Reading substitutions in a nanobody against a CoiA-like protein

The target is the competence protein CoiA nuclease-like domain-containing protein from Pseudomonas, possibly just one domain of it: MTPDAFTHDDQPVYASDYTTNEWDALKARSLENPFAFKMGCCSSRAILKTSINGLQFFAHYSDECATAPETKWHIAGKDMVLGALNLYGVNPRMEVSGGTGKDRWKADVYFEFGDRKIAIELQRSYQHLRDFVRRQERYERYGVECYWLVRDEVAKPLSKSILRKRWIEEFNRTMPPDSFFVNLPTFFFGILNPEADVHVNVHSPRLSTSHFELLAAIFSNDLRWNGKHWSITPDTAG

The starting nanobody, numbered sequentially along its chain, is: QVQLQESGGGLVQAGGSLRLSCAASGNTKSTENMGWYRQAPGKEREFVAAIFKSGLTLYADSVKGRFTISRDNAKNTVYLQMNSLKPEDTAVYYCASFYIYYWGQGTQVTVSS

Backbone model:
Amino acid sequence: MTPDAFTHDDQPVYASDYTTNEWDALKARSLENPFAFKMGCCSSRAILKTSINGLQFFAHYSDECATAPETKWHIAGKDMVLGALNLYGVNPRMEVSGGTGKDRWKADVYFEFGDRKIAIELQRSYQHLRDFVRRQERYERYGVECYWLVRDEVAKPLSKSILRKRWIEEFNRTMPPDSFFVNLPTFFFGILNPEADVHVNVHSPRLSTSHFELLAAIFSNDLRWNGKHWSITPDTAG
Amino acid sequence: QVQLQESGGGLVQAGGSLRLSCAASGNTKSTENMGWYRQAPGKEREFVAAIFKSGLTLYADSVKGRFTISRDNAKNTVYLQMNSLKPEDTAVYYCASFYIYYWGQGTQVTVSS
């Protein structure tokens, strides 16, 4: 059985072995000394928490497990996006916040070019279609373009929700004609696979390309809705 | 497994033109997404232009409207047509596969005032 955590000296610890008083003392120690405990699953910094129901447990300091597939995907995806944008000389930044109050947003990757403000979101976990739309609209209120790269596990329920929305709203619950109806003009999303062939590692309905070409198209404003689906318009060279 | 050979550099007066060529050999799949970079003395290498499998092109702001990237698939060659050259265009120009693993040796472009 894997320990809940380890001390810095690699001694195993279990949250269930401590009384409330002992736990509170260890909690203070974990906040004061970033090297006091590390998670049993990934060896990253651990902190001690008590749930509202009194359950004692160890948590990642960063709220993420570095070995989780969605976390590995997110790290790899950000590196790929930043790498391509740096190659294009657009000076991207990570974890950029904007907006005010309840309209605050935070972009995984952000860059500016001329008067354009562009966010690239890397969505690793389930998000309902209404939240994709809400977050897109929030970006738009601040003049920020937003483009989504998603895990395959995110894309599956999203595509189903888009199809259902269009089936109800556009086709009055009759059968829609084909797969291009899993697109909306309100936002772009592409499935990013960091482990795929780098020449074809982004897929969207009717679009299969590299993250290099997709990001170049975003940068050059050549990723556009054509009335039916999103496409890259290749003949825009000056 | 890809070899890149640049040519076409030289000395030119400001306002003049040059055409650079990048001949590629080896795996042609890896030459579908190609770019040009340049490095001036004392500066970091910077992006100039790219051409992608779809035919999409991308240009740095400093060269847009003056430079044109193109490709001849029959010759497996990518070109950079450079017009209205300025002294600040002086640099070694490198052809690259988009992943930077396949850099050419570079060709010197010198623009005199």
């Amino acid at each position: 059985m894997t320990p809940d955590a380890f001390t810095h000296d690699d001694q195993p610890v279990y949250a269930s072995d401590y009384t409330t008083n002992e736990w509170d003392a260890l909690k203070a120690r974990s906040l004061e000394n970033p090297f006091a405990f590390k998670m049993g699953c990934c060896s990253s910094r651990a902190i001690l928490k008590t749930s509202i129901n009194g359950l004692q447990f160890f948590a990642h300091y960063s709220d993420e497990c570095a070995t989780a597939p969605e976390t590995k995907w997110h790290i790899a995806g950000k590196d790929m996006v930043l790498g391509a944008l740096n190659l294009y000389g657009v000076n991207p930044r990570m974890e950029v916040s904007g907006g005010t109050g309840k309209d605050r947003w935070k972009a995984d990757v952000y860059f500016e070019f001329g008067d354009r403000k562009i966010a690239i979101e890397l969505q690793r976990s389930y998000q309902h279609l209404r939240d994709f739309v809400r977050r897109q609209e929030r970006y738009e209120r601040y003049g920020v373009e937003c483009y989504w790269l998603v895990r395959d596990e995110v894309a599956k329920p999203l595509s189903k929700s888009i199809l259902r929305k269009r089936w109800i709203e556009e086709f009055n619950r009759t059968m829609p004609p084909d797969s291009f109806f899993v697109n909306l003009p309100t936002f772009f999303f592409g499935i990013l696979n960091p482990e795929a062939d780098v020449h074809v590692n982004v897929h969207s309905p009717r679009l299969s390309t590299s993250h290099f070409e997709l990001l170049a198209a975003i940068f050059s404003n050549d990723l556009r809705w054509n009335g039916k689906h999103w496409s890259i318009t290749p003949d825009t060279a000056g | 497994q890809v070899q890149l050979q640049e040519s076409g550099g030289g000395l030119v007066q400001a306002g003049g033109s040059l055409r650079l060529s990048c001949a590629a050999s080896g795996n042609t799949k890896s030459t579908e997404n190609m770019g040009w970079y340049r490095q001036a003395p004392g500066k970091e290498r910077e992006f100039v232009a790219a051409i992608f499998k779809s035919g999409l092109t991308l240009y740095a702001d400093s060269v847009k409207g003056r430079f044109t990237i193109s490709r001849d698939n029959a010759k497996n060659t990518v070109y950079l047509q450079m017009n209205s050259l300025k002294p600040e265009d002086t640099a070694v120009y490198y052809c690259a596969s988009f992943y930077i693993y396949y850099w050419g040796q570079g060709t010197q472009v010198t623009v005199s005032s």

Every structure and outcome here is a computed prediction, and none comes from an experiment.

What does E32Y+F98L, spanning CDR1 and CDR3, do to the starting design?

Prediction: The mutant ranks better and becomes the baseline. The binder's E32 had no stable contact, whereas Y32 rests against the target's loop residue H199. Binder F98 lay against target Y88 and F212, while the smaller L98 only grazes L87 and F212. The new ring contact may outweigh that loss, but neither substitution is tested alone.

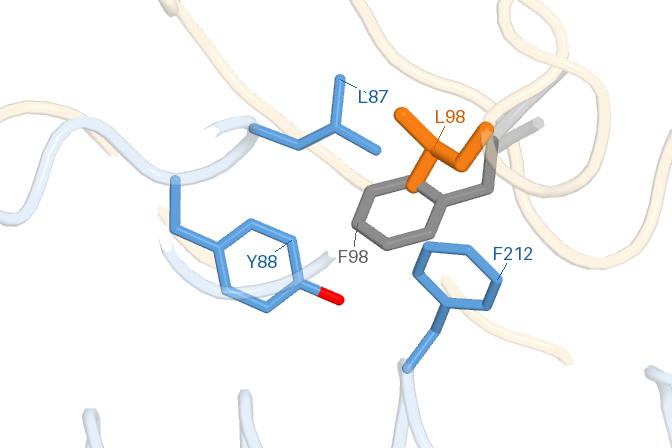
F98L near target L87, Y88 and F212, with the old side chain gray, the new one orange and target residues blue. Only one of the repeated predictions is pictured each time, with dashes for its possible hydrogen bonds; the text counts only contacts that most of the models share.

How does F52Y in CDR2 compare with this baseline?

Prediction: It is computed to be strongly unfavorable, and the baseline stays. Binder F52 sat against target Y88, F212, E213 and A216, all in helices. The mutant has no reliable pose. Only a hydroxyl is added, so this largely nonpolar site probably accommodates it poorly.

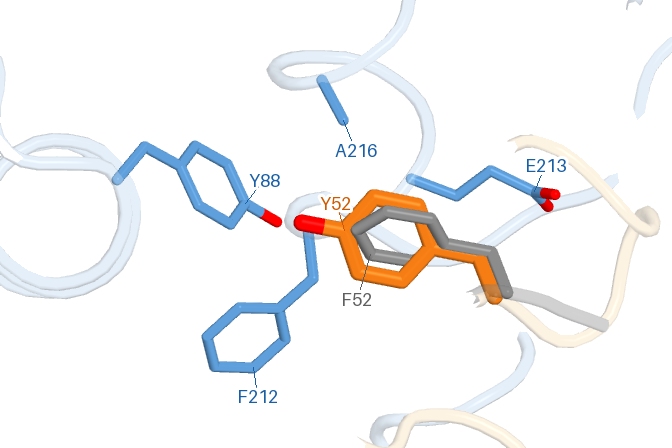
F52Y laid onto the earlier pose, with target Y88, F212, E213 and A216.

What follows from K29E in CDR1?

Prediction: The ranking is about level, and K29 is retained. The binder's lysine made a backbone hydrogen bond with target H199, whereas glutamate lies near the like-charged D197. Binder Y99 meanwhile gains packing and a hydrogen bond with target S210, which may offset any repulsion.

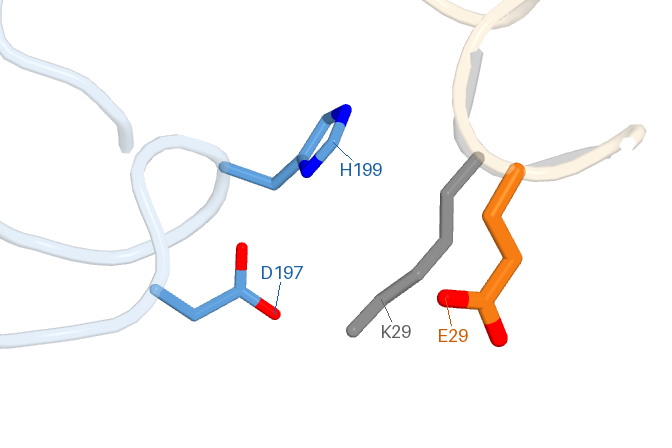
K29E beside target D197 and H199.

How does S54A+Y101R, in CDR2 and CDR3, fare?

Prediction: This pair comes out behind and is dropped. Binder A54 keeps the backbone hydrogen bond to target E213 but loses serine's additional one. R101 touches target L87, as tyrosine did, and adds a hydrogen bond to target N53. Elsewhere, binder K29 gains contact with target H199 and binder L56 leaves target P234. The losses may outweigh the gains, though the cost cannot be assigned to one substitution.

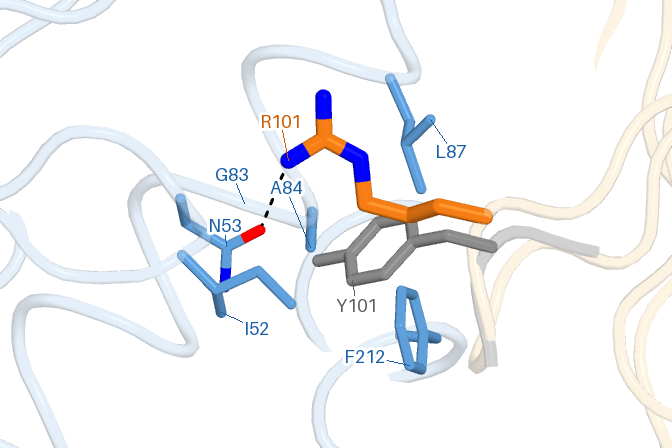
Y101R among target residues including N53, L87 and F212.

What about S54T+Y99G+Y101P, in the same two loops?

Prediction: It ranks about the same, so the baseline holds. The nanobody adopts a different pose. Its position 54 gives up the bonds to target E213 and only brushes F219, S220 and N221. Binder G99 loses tyrosine's packing on target V198 and H199, while P101 meets both L87 and F212. The tie therefore says little about these residues in the original pose.

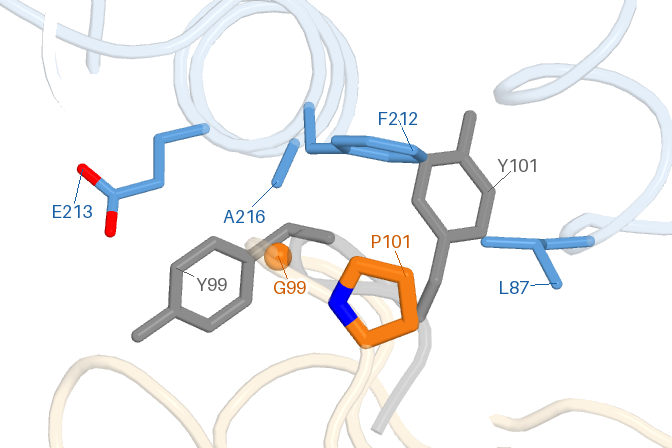
Y101P and Y99G with the old binder laid onto the new pose, near target L87, F212, E213 and A216.

Where does K29L+L56Y+Y99F, touching all three CDRs, rank?

Prediction: It ranks far worse and is discarded. In the baseline, binder K29 bonded to target H199, L56 lay against A216, A217, D222 and P234, and Y99 met V198 and H199. The mutant cannot be placed with confidence, so contacts do not reveal which substitution matters.

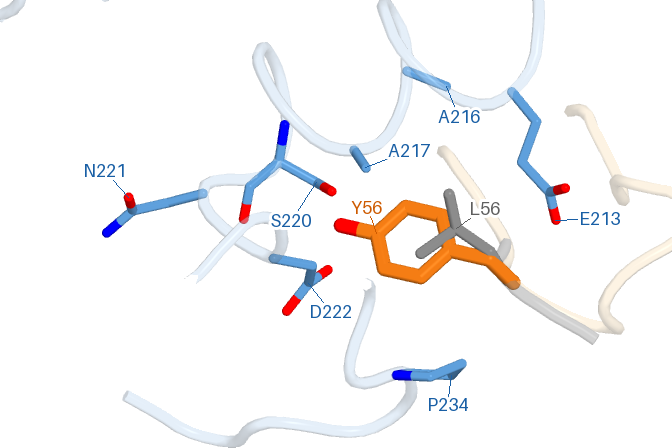
L56Y laid onto the earlier pose, near target residues including A216, A217, D222 and P234.

What is the effect of G55R+L58R+L98E, in CDR2 and CDR3?

Prediction: The computed effect is very unfavorable, leaving the baseline unchanged. No dependable pose emerges. Binder G55 had skimmed target P234, L58 had nestled against Y88, A216 and F219, and L98 had grazed L87 and F212. Bringing charges to these mostly hydrophobic surfaces is plausibly costly, because they would shed water without finding partners.

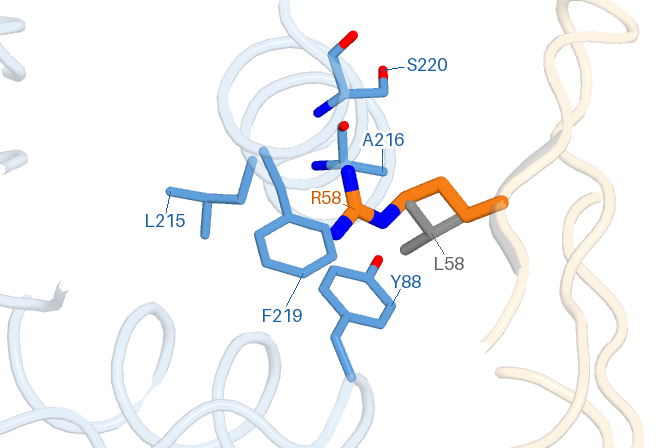
L58R laid onto the earlier pose, near target residues including Y88, A216 and F219.

How does N33D+Y101Q, in CDR1 and CDR3, compare?

Prediction: It comes out ahead, and both substitutions carry forward. Binder position 33 stays peripheral, brushing target S210 and F212 instead of H199 and S210. Q101 preserves tyrosine's contact with target L87, and binder K29 gains packing against target H199. These small shifts do not clearly explain the improvement.

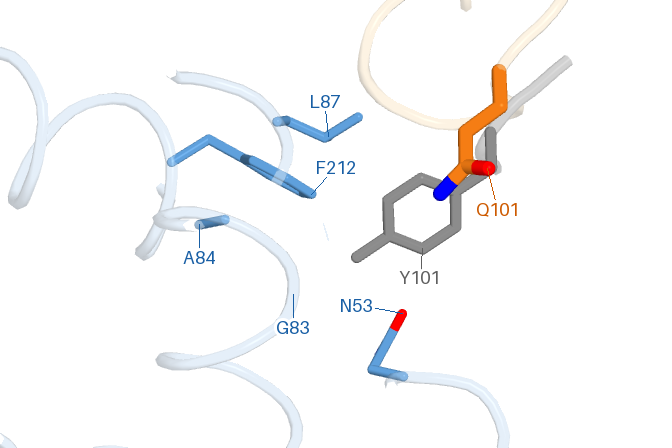
Y101Q near target residues including N53, L87 and F212.

What happens with S54G+L98K+Y99I, in CDR2 and CDR3?

Prediction: The mutant falls far behind and is set aside. Its pose is uncertain. It removes the binder serine that bonded to target E213 and the tyrosine that covered V198, H199 and F212, and puts a charge where L98 grazed target L87, Y88 and F212. Both charged residues tried at binder position 98 accompany large drops, although never on their own.

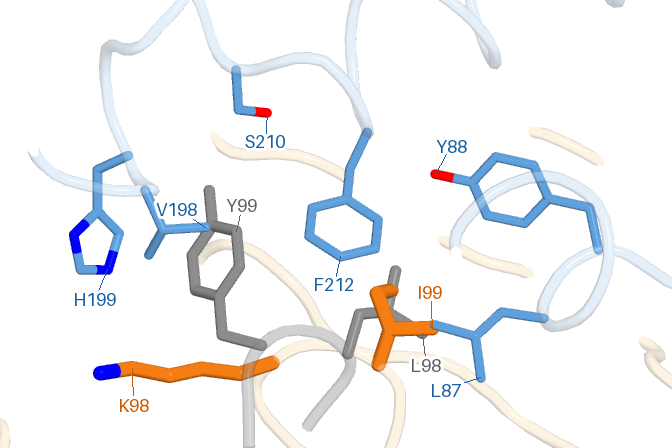
Y99I and L98K laid onto the earlier pose, near target residues including L87, V198, H199 and F212.

What does T57I in CDR2 do?

Prediction: It is computed to be roughly neutral and is not adopted. Threonine and isoleucine both make only glancing contact with target S220, so the added hydrophobicity probably has little to act on.

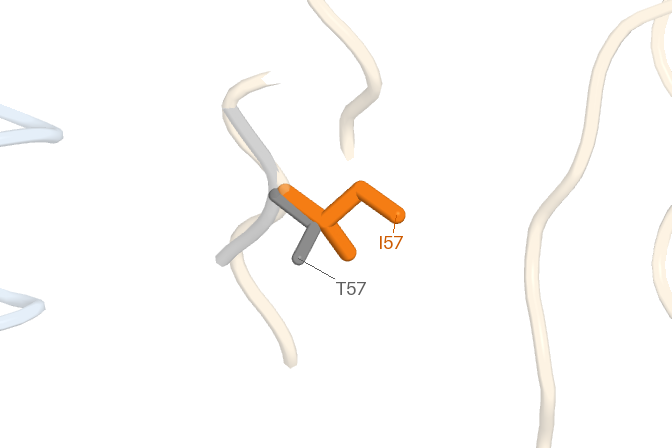
T57I, with no target residue close enough to be drawn.

How does T28N+L56R+Q101G, one substitution in each CDR, fare?

Prediction: It ranks much worse, and the baseline stands. Binder position 28 has no lasting contact either way. R56 trades leucine's broad packing for a salt bridge with target D222 and a hydrogen bond to the T233 backbone, while still touching I232. Binder G101 loses target L87, and binder Y99 loses target F212. Weakened CDR3 packing may be responsible, but the arginine's share is not isolated.

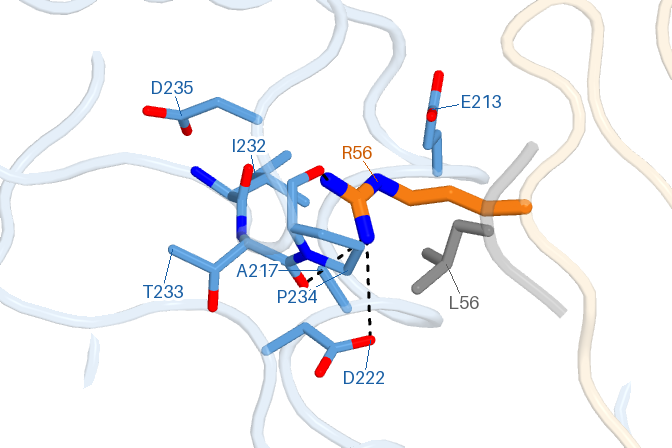
L56R near target residues including D222, I232 and T233.

What comes of F52Y+Y59W, both in CDR2?

Prediction: The pair is computed to be highly unfavorable and is not kept. Binder Y52 hydrogen-bonds to target Y88 and still meets F212, E213 and A216, but the binder's framework Y37 loses target L87. Position 59 makes no stable contact with either side chain. Since F52Y alone also ranked far worse, it is the likely cause despite its new bond.

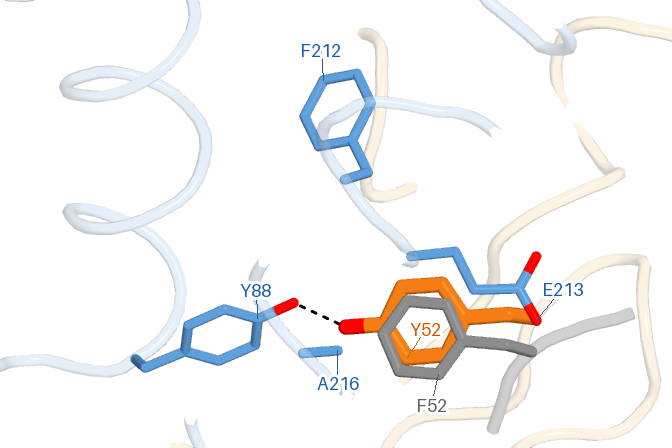
F52Y with target Y88, F212, E213 and A216.

Where does S54E+G55P, at adjacent CDR2 positions, land?

Prediction: It lands far behind the baseline, which remains in place. There is no trustworthy pose. Binder S54 had hydrogen-bonded to target E213, which glutamate could repel. Binder G55 had no steady contact, but proline restricts the backbone and could reshape the loop. Either explanation is possible.

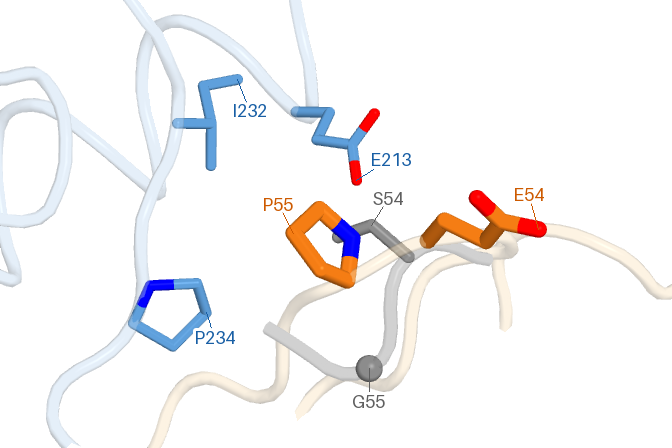
S54E and G55P laid onto the earlier pose, near target E213, I232 and P234.

What is the result of I100Y in CDR3?

Prediction: This single substitution is computed to be favorable and joins the baseline. The binder's isoleucine made no stable contact, whereas tyrosine reaches target H199 with a hydrogen bond. Binder L56 also gains target E213, while binder Y37 loses target L87. A longer side chain with a polar tip appears to suit this target loop.

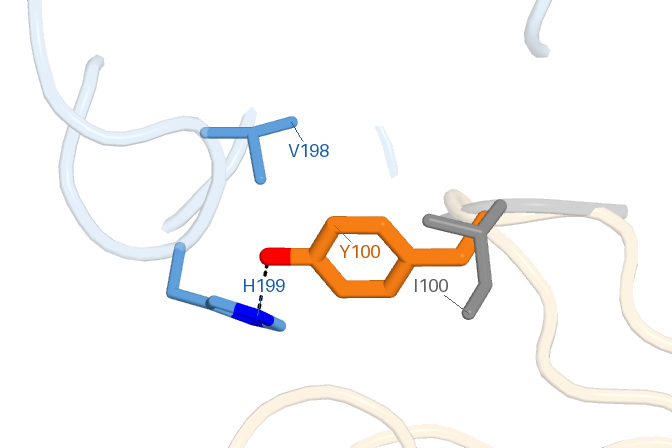
I100Y beside target V198 and H199.

How does L56R+L58Y+Y99Q, in CDR2 and CDR3, compare?

Prediction: It ranks better, and all three substitutions carry forward. Binder R56 gives up much of leucine's packing but still touches target I232, forms a salt bridge with E213 and hydrogen-bonds to the backbone of I232 and P234. Y58 retains leucine's partners, target Y88, A216 and F219. Q99 keeps tyrosine's packing on target V198 and F212 and adds a bond to the V198 backbone.

Elsewhere, binder D33, Y37 and L98 gain packing against target H199, L87 and F212 respectively, while binder K29 loses its bonds to target D197 and H199. Adding polar bonds while preserving hydrophobic contacts may explain the gain. L56R also appeared in a much worse mutant, so its value may depend on the accompanying substitutions.

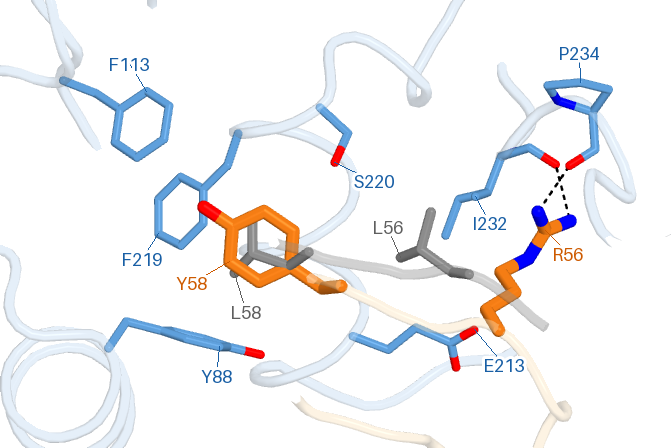
L56R and L58Y near target residues including Y88, E213, F219, I232 and P234.

What does Y32S+D33R+F52L, in CDR1 and CDR2, do?

Prediction: The mutant comes out far behind, so the baseline is kept. No convincing pose is found. Binder Y32 and D33 had both leaned on target H199, and F52 on F212, E213 and A216. Losing two aromatic rings and reversing a charge could each contribute.

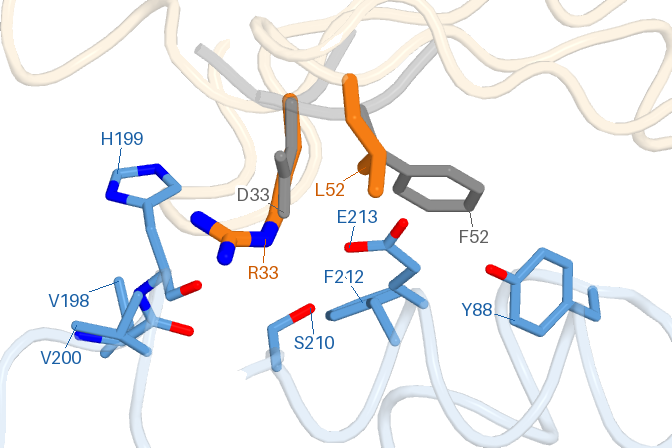
D33R and F52L laid onto the earlier pose, near target residues including H199, F212 and E213.

How does K53R+Y58R, within CDR2, fare?

Prediction: It ranks far worse and is not carried forward. Binder position 53 makes only faint contacts before and after. R58 keeps target F219 and reaches F113 but loses Y88 and A216. Binder R56 also loses its contacts with target I232 and P234, though binder L98 gains target L87. Both mutants containing R58 fall sharply, suggesting that this patch prefers an uncharged side chain.

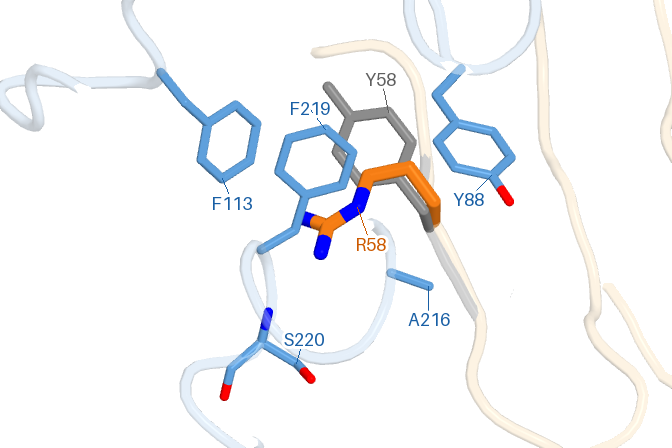
Y58R with the old binder laid onto the new pose, near target residues including Y88, F113, A216 and F219.

The best design overall is E32Y+N33D+L56R+L58Y+F98L+Y99Q+I100Y+Y101Q. It ranks far better than the start and has a confidently predicted interface. Its sequence is: QVQLQESGGGLVQAGGSLRLSCAASGNTKSTYDMGWYRQAPGKEREFVAAIFKSGRTYYADSVKGRFTISRDNAKNTVYLQMNSLKPEDTAVYYCASLQYQYWGQGTQVTVSS

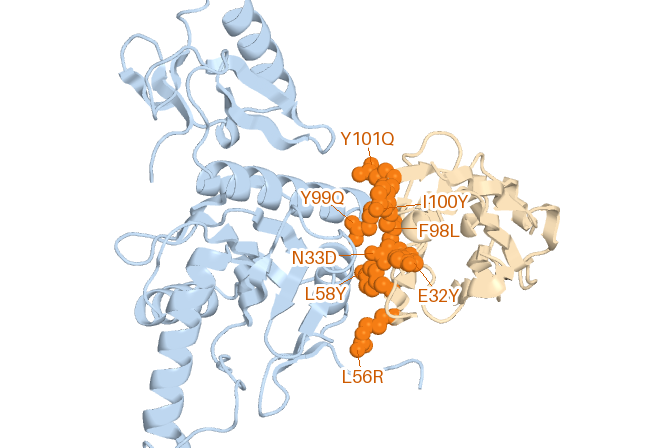
The final complex, with the target pale blue, the binder pale orange and side chains that differ from the start as orange spheres.

The predictions favor hydrophobic cover for the target's helical patch of L87, Y88, F212, A216 and F219. The binder supplies it with phenylalanine at 52, tyrosine or leucine at 58, leucine at 98, and framework Y37 and F47. Binder Q101 also touches target L87 while hydrogen-bonding to target N53.

Around that patch, the predictions favor polar groups with specific partners. Target E213 accepts a hydrogen bond from binder S54 and a salt bridge from R56, which also reaches the target's I232 and P234 backbone. The target's V198 and H199 loop is met by binder Y32, D33, Q99 and Y100, with Y100 resting on V198 in the final model.

The clearest substitution to avoid is F52Y. Charges at binder positions 58 and 98, glutamate at 54 with proline at 55, and glycine at 101 also accompany large predicted losses, although only in combined mutants.